# Reading the interface between a minibinder and Frankia Fur

The target is a ferric uptake regulator from Frankia, a member of the Fur family of metal-responsive transcription regulators. Its binding site combines an arginine-rich stretch of loop and helix with the end of another helix and the loop that follows it.

The target sequence is: MRDRRPVGTAAAPAAAAHEAGPGRPDLAAAGIAELRALGERVTPARRAVLRVLAGTSEHLSVDDVLARADEIVPGLHRTTVYRAVETLGELGLVTHVHPDHGPAVYHLASSLTGSGHLHVRCRRCGEISDVPADLLDGVADRLARQLGFRLQPDHAALTGLCRTCAAAADPPGHPR

The starting binder, a helical protein of 83 residues, is: GQAEPERLAARMLHEMSELLDAEGRSTSPREQREIIAEVRGMAAELRALNRAGPEPYSADALEQIQEDEAWVAQREREFRARE

Modelled complex:
Amino acid sequence: MRDRRPVGTAAAPAAAAHEAGPGRPDLAAAGIAELRALGERVTPARRAVLRVLAGTSEHLSVDDVLARADEIVPGLHRTTVYRAVETLGELGLVTHVHPDHGPAVYHLASSLTGSGHLHVRCRRCGEISDVPADLLDGVADRLARQLGFRLQPDHAALTGLCRTCAAAADPPGHPR
Amino acid sequence: GQAEPERLAARMLHEMSELLDAEGRSTSPREQREIIAEVRGMAAELRALNRAGPEPYSADALEQIQEDEAWVAQREREFRARE
Repeated sequence: MRDRRPVGTAAAPAAAAHEAGPGRPDLAAAGIAELRALGERVTPARRAVLRVLAGTSEHLSVDDVLARADEIVPGLHRTTVYRAVETLGELGLVTHVHPDHGPAVYHLASSLTGSGHLHVRCRRCGEISDVPADLLDGVADRLARQLGFRLQPDHAALTGLCRTCAAAADPPGHPR
Repeated sequence: GQAEPERLAARMLHEMSELLDAEGRSTSPREQREIIAEVRGMAAELRALNRAGPEPYSADALEQIQEDEAWVAQREREFRARE
């Protein structure tokens, strides 16, 4: 695929749902309210992280979050931002993904966004795309029935080939 | 051109956050009350500096002052409820 935006020739409205903009709820306020409901402090770093992640559908590293958060709370140290991200993850407000190359990246948890998503990753070009997590509902049902296994699709990543890399592959010559 | 009053507010808010972390770790009710009283005083000082300064603090700084004031007020209610 040409870029990190979702593959969307069949579903332009779904691709638009991954962009921050009008019509999304105020996710920062929802996250802050959840911190209060959990009895947790709304610290400068936690508030800044929630506002940064609520303002984008991109997956951000800690360094990306720090750079954007500095405009909200000047002088935050990287370790303070990392601890805030870690705490918000423990509280279930932030989720992380490990790409094949580079540091862990973060986004708001589906409990705040109201939409679960699954990450699909091309093993050849490394692009990550977000797709609806309900694509795995049938698999989740079968795992539960056959193994008693509770699949968490919104914490799952699948590996394969994107359309471009699949078209370039030599399937008869590459046994797996 | 960074405004010096805004930088001072950011430093004080950071110190208040560290004090509130220490209060959360404390097992001494006397120490907890002393920390909460100190943070209340710091929030009052920030409000006074904001009124006296050339321009109001950013919306973000004012929102954080309000968060800390609300937290302190709730902790103080909890201290009274234990008496």

All structures and binding outcomes here come from computation, and none has been measured. Each trial makes one replacement in the binder and compares it with the parent sequence, meaning the best design up to that point.

## 1. Glu67Trp

If Glu67Trp is made, would you expect a stronger or a weaker binder? The prediction is a far weaker one.

On the binder's third helix, Glu67 forms a salt bridge with target Arg36 and rests against target Val42. With tryptophan there, the binder cannot be placed reliably on the target. Lost charge, added bulk or both could be responsible, and the parent sequence stands.

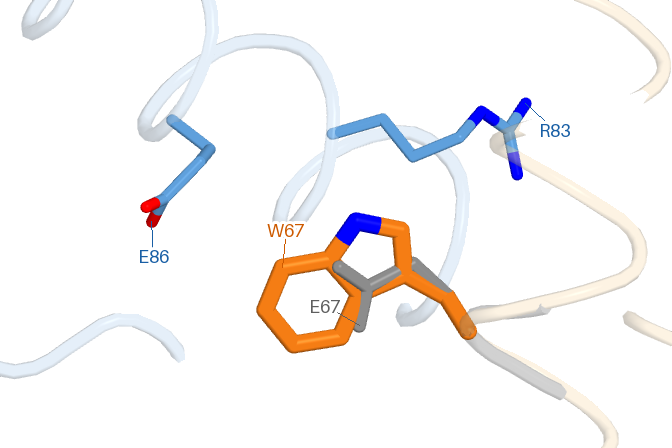
Glu67Trp is shown with the old binder laid onto the new pose, the old side chain in gray, the new one in orange, and target Arg83 and Glu86 in blue. Here and below, any dashes link polar atoms that lie close in one sampled model; a bond that most other predictions lack is treated as absent in the text.

## 2. Glu67Asp

Assume Glu67Asp is introduced. Is binding predicted to drop? No, it is predicted to rise.

Aspartate keeps the negative charge on a side chain one carbon shorter. It preserves the contacts with target Arg36 and Val42 and adds a salt bridge to target Arg47, while binder Asp60 gives up its salt bridge and backbone hydrogen bond to Arg47. The shorter acid seems better placed to serve both arginines. Asp67 enters the parent sequence.

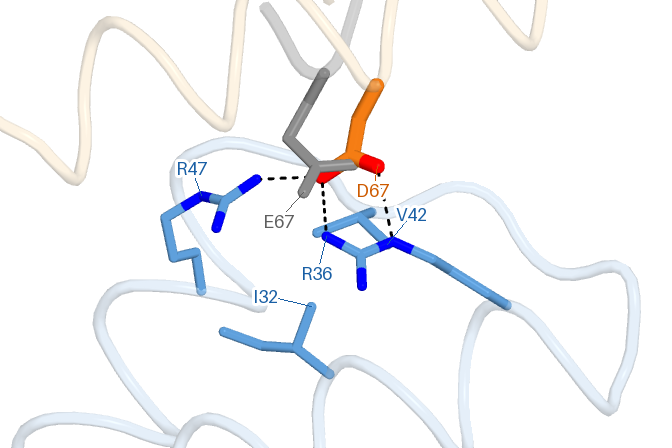
Glu67Asp is shown with target Ile32, Arg36, Val42 and Arg47.

## 3. Asp67Asn

Can you tell whether Asp67Asn makes this a weaker binder? It does in the prediction, by a wide margin.

Asparagine is about the size of aspartate but neutral, so it cannot form the salt bridges to target Arg36 and Arg47. No dependable bound arrangement emerges. Because the shape changes so little, charge is the likely requirement, and Asp67 stays.

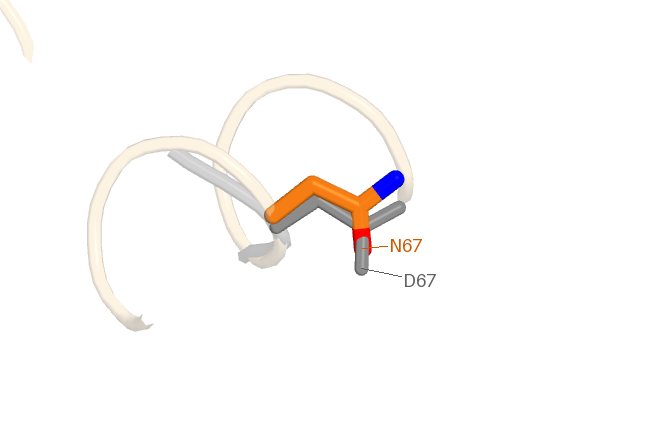
Asp67Asn is shown with the old binder laid onto the new pose and no target residue near enough to draw.

## 4. Asp21Ser

True or false: is the Asp21Ser variant predicted to bind less tightly than the parent sequence? True, its modelled binding is weaker.

Asp21, on the binder's first helix, makes a salt bridge with target Arg41. Serine still reaches that arginine through a hydrogen bond, but a neutral hydroxyl is probably a poorer partner for a positive side chain than a carboxylate is. Asp21 is retained.

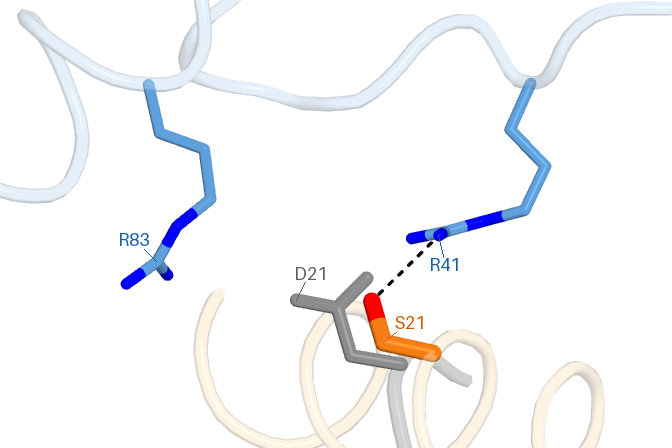
Asp21Ser is shown with target Arg41 and Arg83.

## 5. Leu8Ala

How does Leu8Ala look for binding? Unremarkable, with predicted binding about the same.

Position 8 lies on the binder's first helix, where neither leucine nor the smaller alanine keeps any lasting contact with the target. Trimming it removes nothing obvious from the interface. The parent sequence keeps leucine.

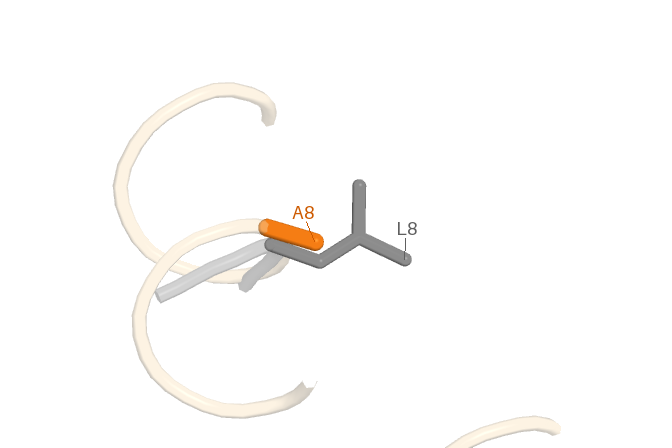
Leu8Ala is shown with no target residue near enough to draw.

## 6. Gln64Glu

Is predicted binding diminished in the Gln64Glu variant? Yes, greatly.

From the binder's third helix, Gln64 hydrogen-bonds to the backbone of target Val42 and to target Arg47, and lies against target Thr43 and Pro44. With glutamate, the binder's position becomes uncertain. An acid might look attractive near an arginine, but glutamine's amide can both donate and accept hydrogen bonds, whereas a carboxylate only accepts. Losing a donor for the target's backbone is a plausible cause. Gln64 stays.

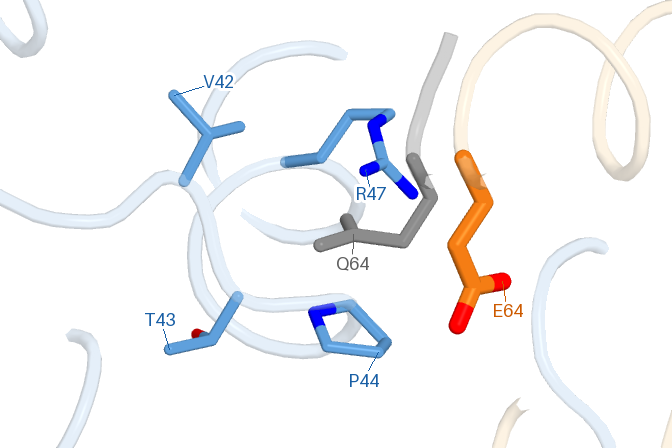
Gln64Glu is shown with target Val42, Thr43, Pro44 and Arg47.

## 7. Gln2Trp

If Gln2Trp is made, would you call the result a stronger or a weaker binder? Stronger, according to the prediction.

Gln2 sits in a loop at the start of the binder and touches target Pro74. Tryptophan keeps that contact and extends across target Glu71 and Ile72, while binder Ala10 also comes against Pro74. The broad indole ring probably covers this partly nonpolar patch better than a slender amide side chain can. Trp2 is carried forward.

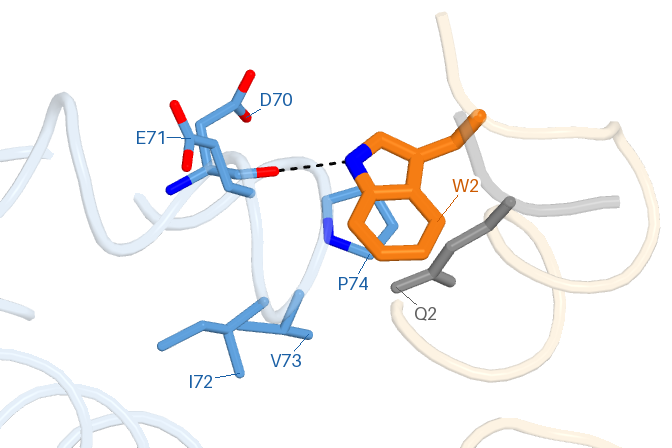
Gln2Trp is shown with target Asp70, Glu71, Ile72, Val73 and Pro74.

## 8. Ser17Asp

Assume Ser17Asp is introduced. Is binding predicted to drop? Yes, and steeply.

Ser17, on the binder's first helix, hydrogen-bonds through its backbone to target Arg41 and sits against target Pro44. Aspartate still touches Pro44 and trades the hydrogen bond for a salt bridge to Arg41. However, the binder shifts, and its Ala10, Asp60 and Gln64 lose their packing against target Pro74, Arg47 and Thr43, respectively. The new charge pair apparently comes at the expense of the wider fit, so Ser17 remains.

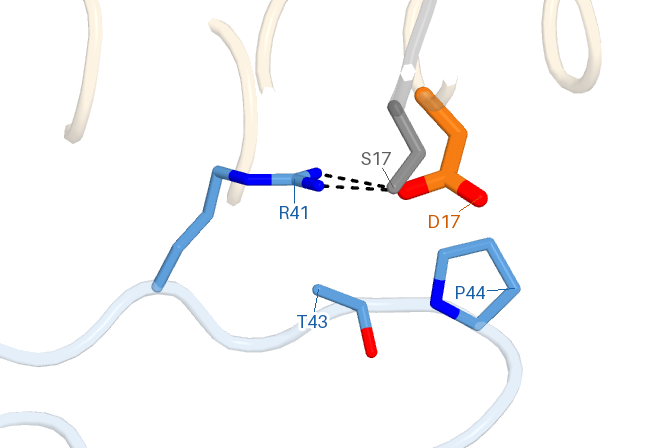
Ser17Asp is shown with target Arg41, Thr43 and Pro44.

## 9. Leu8Ala

Would you say that Leu8Ala, made in the current parent sequence, gives a weaker binder? Not weaker; it is predicted to be stronger, in fact.

As in trial 5, neither side chain at binder position 8 stays in touch with the target, so the contacts do not explain the gain. The parent sequence now carries Trp2, but whether that accounts for the different result is unclear. Ala8 is adopted.

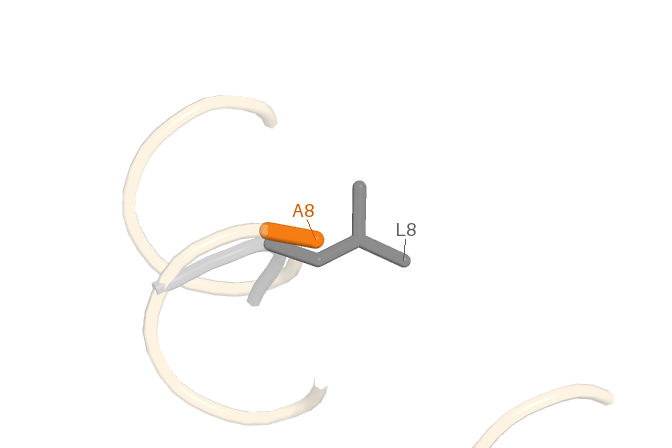
Leu8Ala is shown with no target residue within drawing distance.

## 10. Trp71Glu

True or false: is the Trp71Glu variant expected to bind less tightly than the parent sequence? True, far less tightly in the prediction.

Trp71, on the binder's third helix, lies across the target loop formed by Gly39, Glu40 and Arg41. The glutamate variant has no convincing placement on the target. A flat ring can cover both the loop's backbone and the long arginine side chain, and a smaller, charged group probably cannot supply that surface. Trp71 is kept.

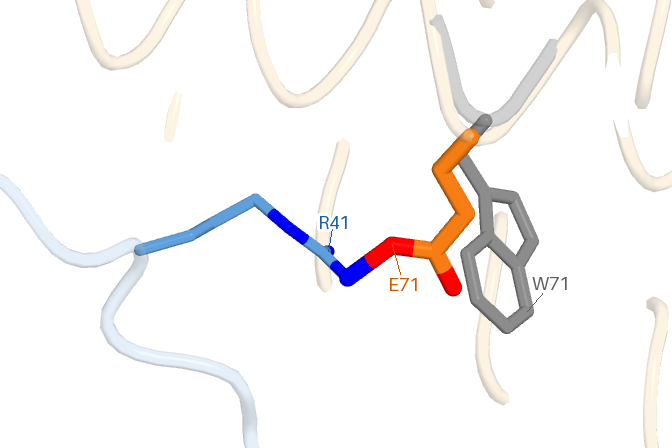
Trp71Glu is shown with target Arg41 and the old binder laid onto the new pose.

## 11. Ala10Trp

How does Ala10Trp look for binding? Promising: predicted binding improves.

Ala10, on the binder's first helix, reaches only target Pro74. Tryptophan touches target Pro44, Val73 and Pro74, spanning both parts of the site. Binder His14 and Ser17 pick up packing against target Gly75 and Pro44, respectively, while binder Arg7 loses target Pro74 and binder Gln64 loses target Thr43. Proline and valine offer good nonpolar surfaces for an aromatic ring, which likely outweighs the losses. Trp10 joins the parent sequence.

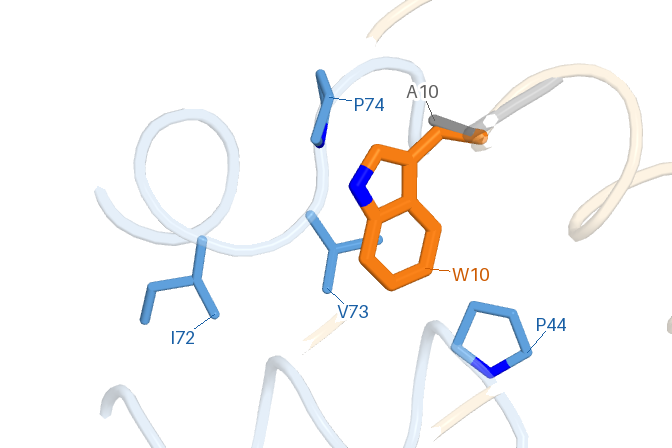
Ala10Trp is shown with target Pro44, Ile72, Val73 and Pro74, with the old binder laid onto the new pose.

## 12. Trp2Gln

Is predicted binding diminished in the Trp2Gln variant? No, it is essentially undiminished.

Binder Trp2 now hydrogen-bonds to the backbone of target Asp70 and covers target Glu71, Ile72 and Pro74. Glutamine keeps the Pro74 contact and hydrogen-bonds to the backbone of target Glu71 instead. Tryptophan helps in trial 7, so perhaps binder Trp10, which also lies on Pro74, makes it less necessary. With no gain from reverting, Trp2 stays.

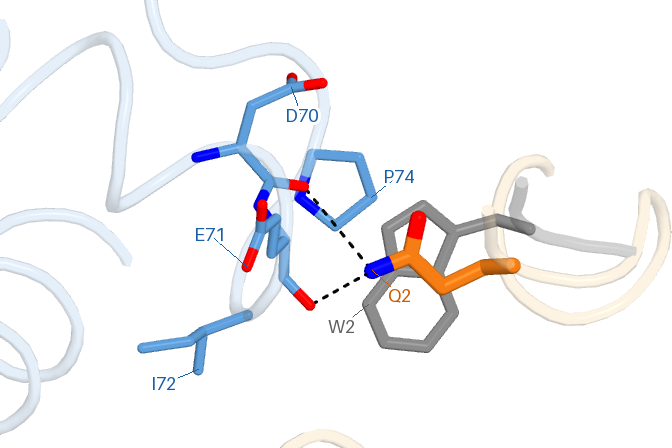
Trp2Gln is shown with target Asp70, Glu71, Ile72 and Pro74.

## 13. Asp67Asn

If Asp67Asn is made in this parent sequence, would you expect a stronger or a weaker binder? Weaker, by the prediction.

The salt bridges from binder Asp67 to target Arg36 and Arg47 give way to a hydrogen bond with Arg36, and the contact with target Val42 survives. The penalty is milder than in trial 3, possibly because the replacements adopted since then help hold the binder in place. Negative charge still appears to matter, and Asp67 is retained.

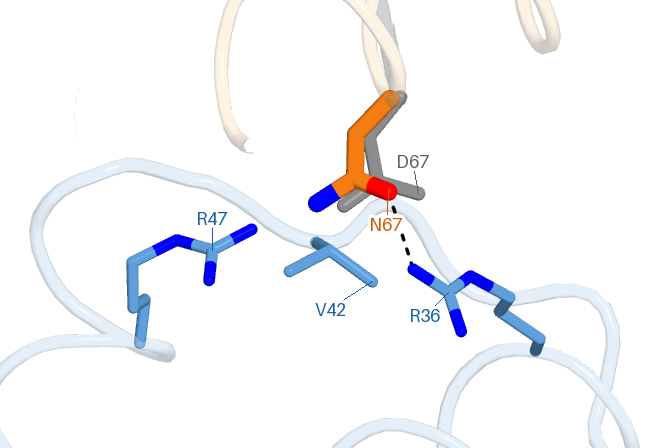
Asp67Asn is shown with target Arg36, Val42 and Arg47.

## 14. Ala59Leu

Assume Ala59Leu is introduced. Is binding predicted to drop? No, it is predicted to stay about level.

Position 59 is on the binder's third helix, but neither alanine nor leucine engages the target consistently. The extra nonpolar surface seems to find no partner, and Ala59 remains.

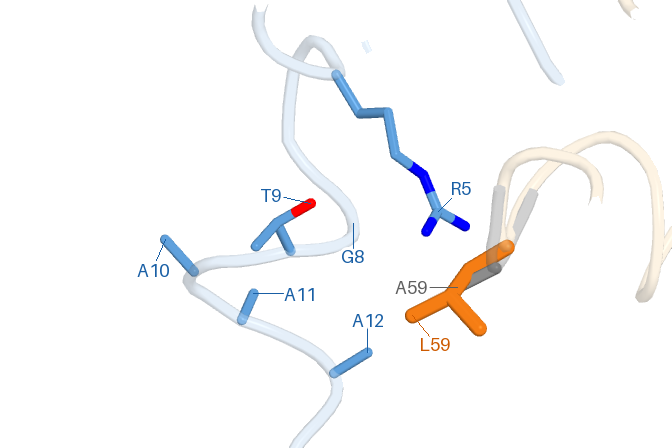
Ala59Leu is shown with target Arg5 and the target stretch from Gly8 to Ala12.

## 15. His14Met

Can you tell whether His14Met makes this a weaker binder? Not weaker, just roughly equivalent in the prediction.

His14, on the binder's first helix, nestles against target Pro44, Gly75 and Leu76 and hydrogen-bonds to the backbone of target Pro74. Methionine keeps the packing without the hydrogen bond. The binder also shifts, and its Gln64 regains contact with target Thr43. Packing may make up for the lost bond, but there is no net benefit, so His14 stays.

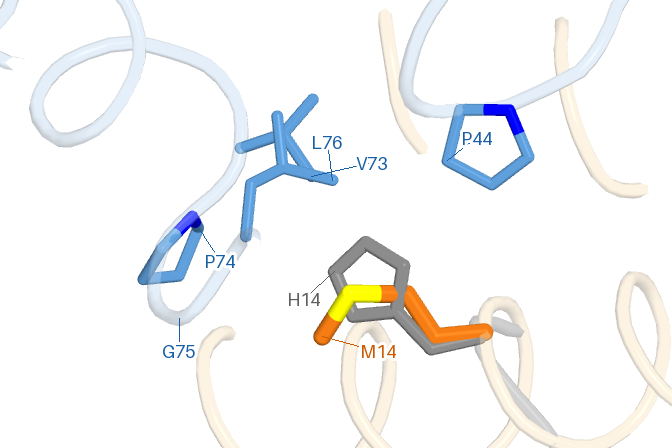
His14Met is shown with target Pro44, Val73, Pro74, Gly75 and Leu76, with the old binder laid onto the new pose.

## 16. Leu13Phe

True or false: is the Leu13Phe variant predicted to bind less tightly than the parent sequence? False; computed binding is roughly equal.

Leu13, on the binder's first helix, only grazes target Pro44, and phenylalanine does the same. The position is probably too peripheral for an aromatic ring to add much. Leu13 is kept.

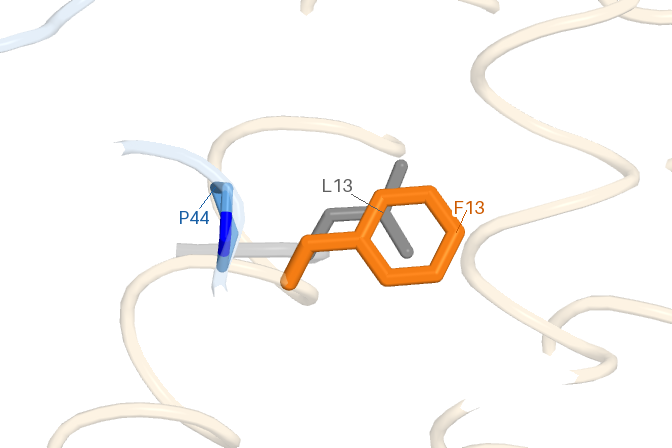
Leu13Phe is shown with target Pro44.

## 17. Trp71Ile

How does Trp71Ile look for binding? Poor; predicted binding deteriorates.

Isoleucine at binder position 71 still touches target Arg41 but loses tryptophan's reach over target Gly39 and Glu40. The setback is smaller than with glutamate in trial 10, although the parent sequences differ. Together these trials suggest that nonpolar character helps here and that the breadth of the ring matters too. Trp71 stays.

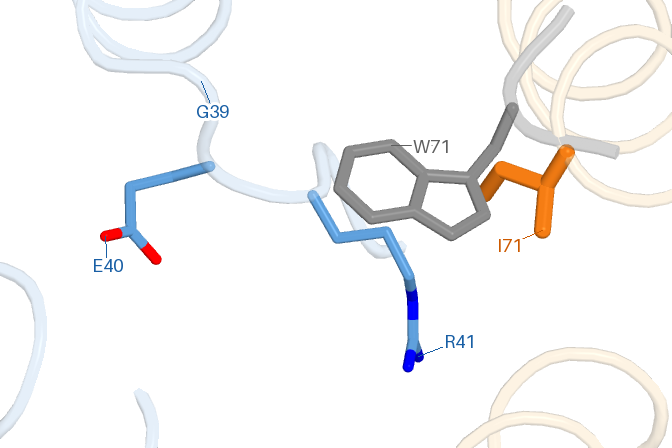
Trp71Ile is shown with target Gly39, Glu40 and Arg41.

## The resulting design

The best design is the one from trial 11, which carries Gln2Trp, Leu8Ala, Ala10Trp and Glu67Asp. It is predicted to bind far better than the starting binder, and its interface is modelled with confidence.

Its sequence is: GWAEPERAAWRMLHEMSELLDAEGRSTSPREQREIIAEVRGMAAELRALNRAGPEPYSADALEQIQDDEAWVAQREREFRARE

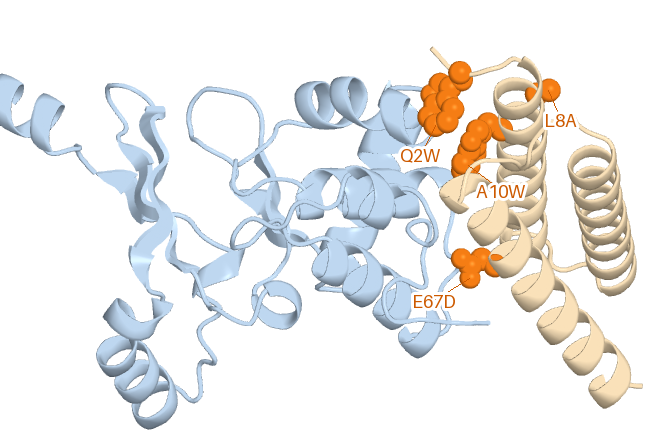
The whole final complex is shown with the target in pale blue, the binder in pale orange and the side chains that differ from the start as orange spheres.

## What this target wants from a binder

The predictions favor well-placed acids opposite the target's arginines: aspartate at binder position 67 for Arg36 and Arg47, and aspartate at position 21 for Arg41. Binder Asp60 and Glu63 also form salt bridges, with target Arg51 and Arg47 respectively, though no trial tests them. Among these charges, the favored residues at binder positions 64 and 17 are neutral glutamine and small serine.

The predictions also favor broad aromatic side chains on either side, with binder Trp71 over the target's Gly39 to Arg41 loop and binder Trp10 against target Pro44, Val73 and Pro74. Binder Trp2 helps before Trp10 is present and appears optional afterward. Binder position 14 accepts histidine or methionine, and Ala8 is favored in one background for no evident reason.

The changes to avoid, on these predictions, are neutralizing the binder's acids at 21 or 67, putting acids at 17 or 64 merely because an arginine is near, and exchanging Trp71 for a smaller or acidic side chain. Extra bulk at binder positions 13 and 59, which have little or no contact with the target, brings no predicted benefit.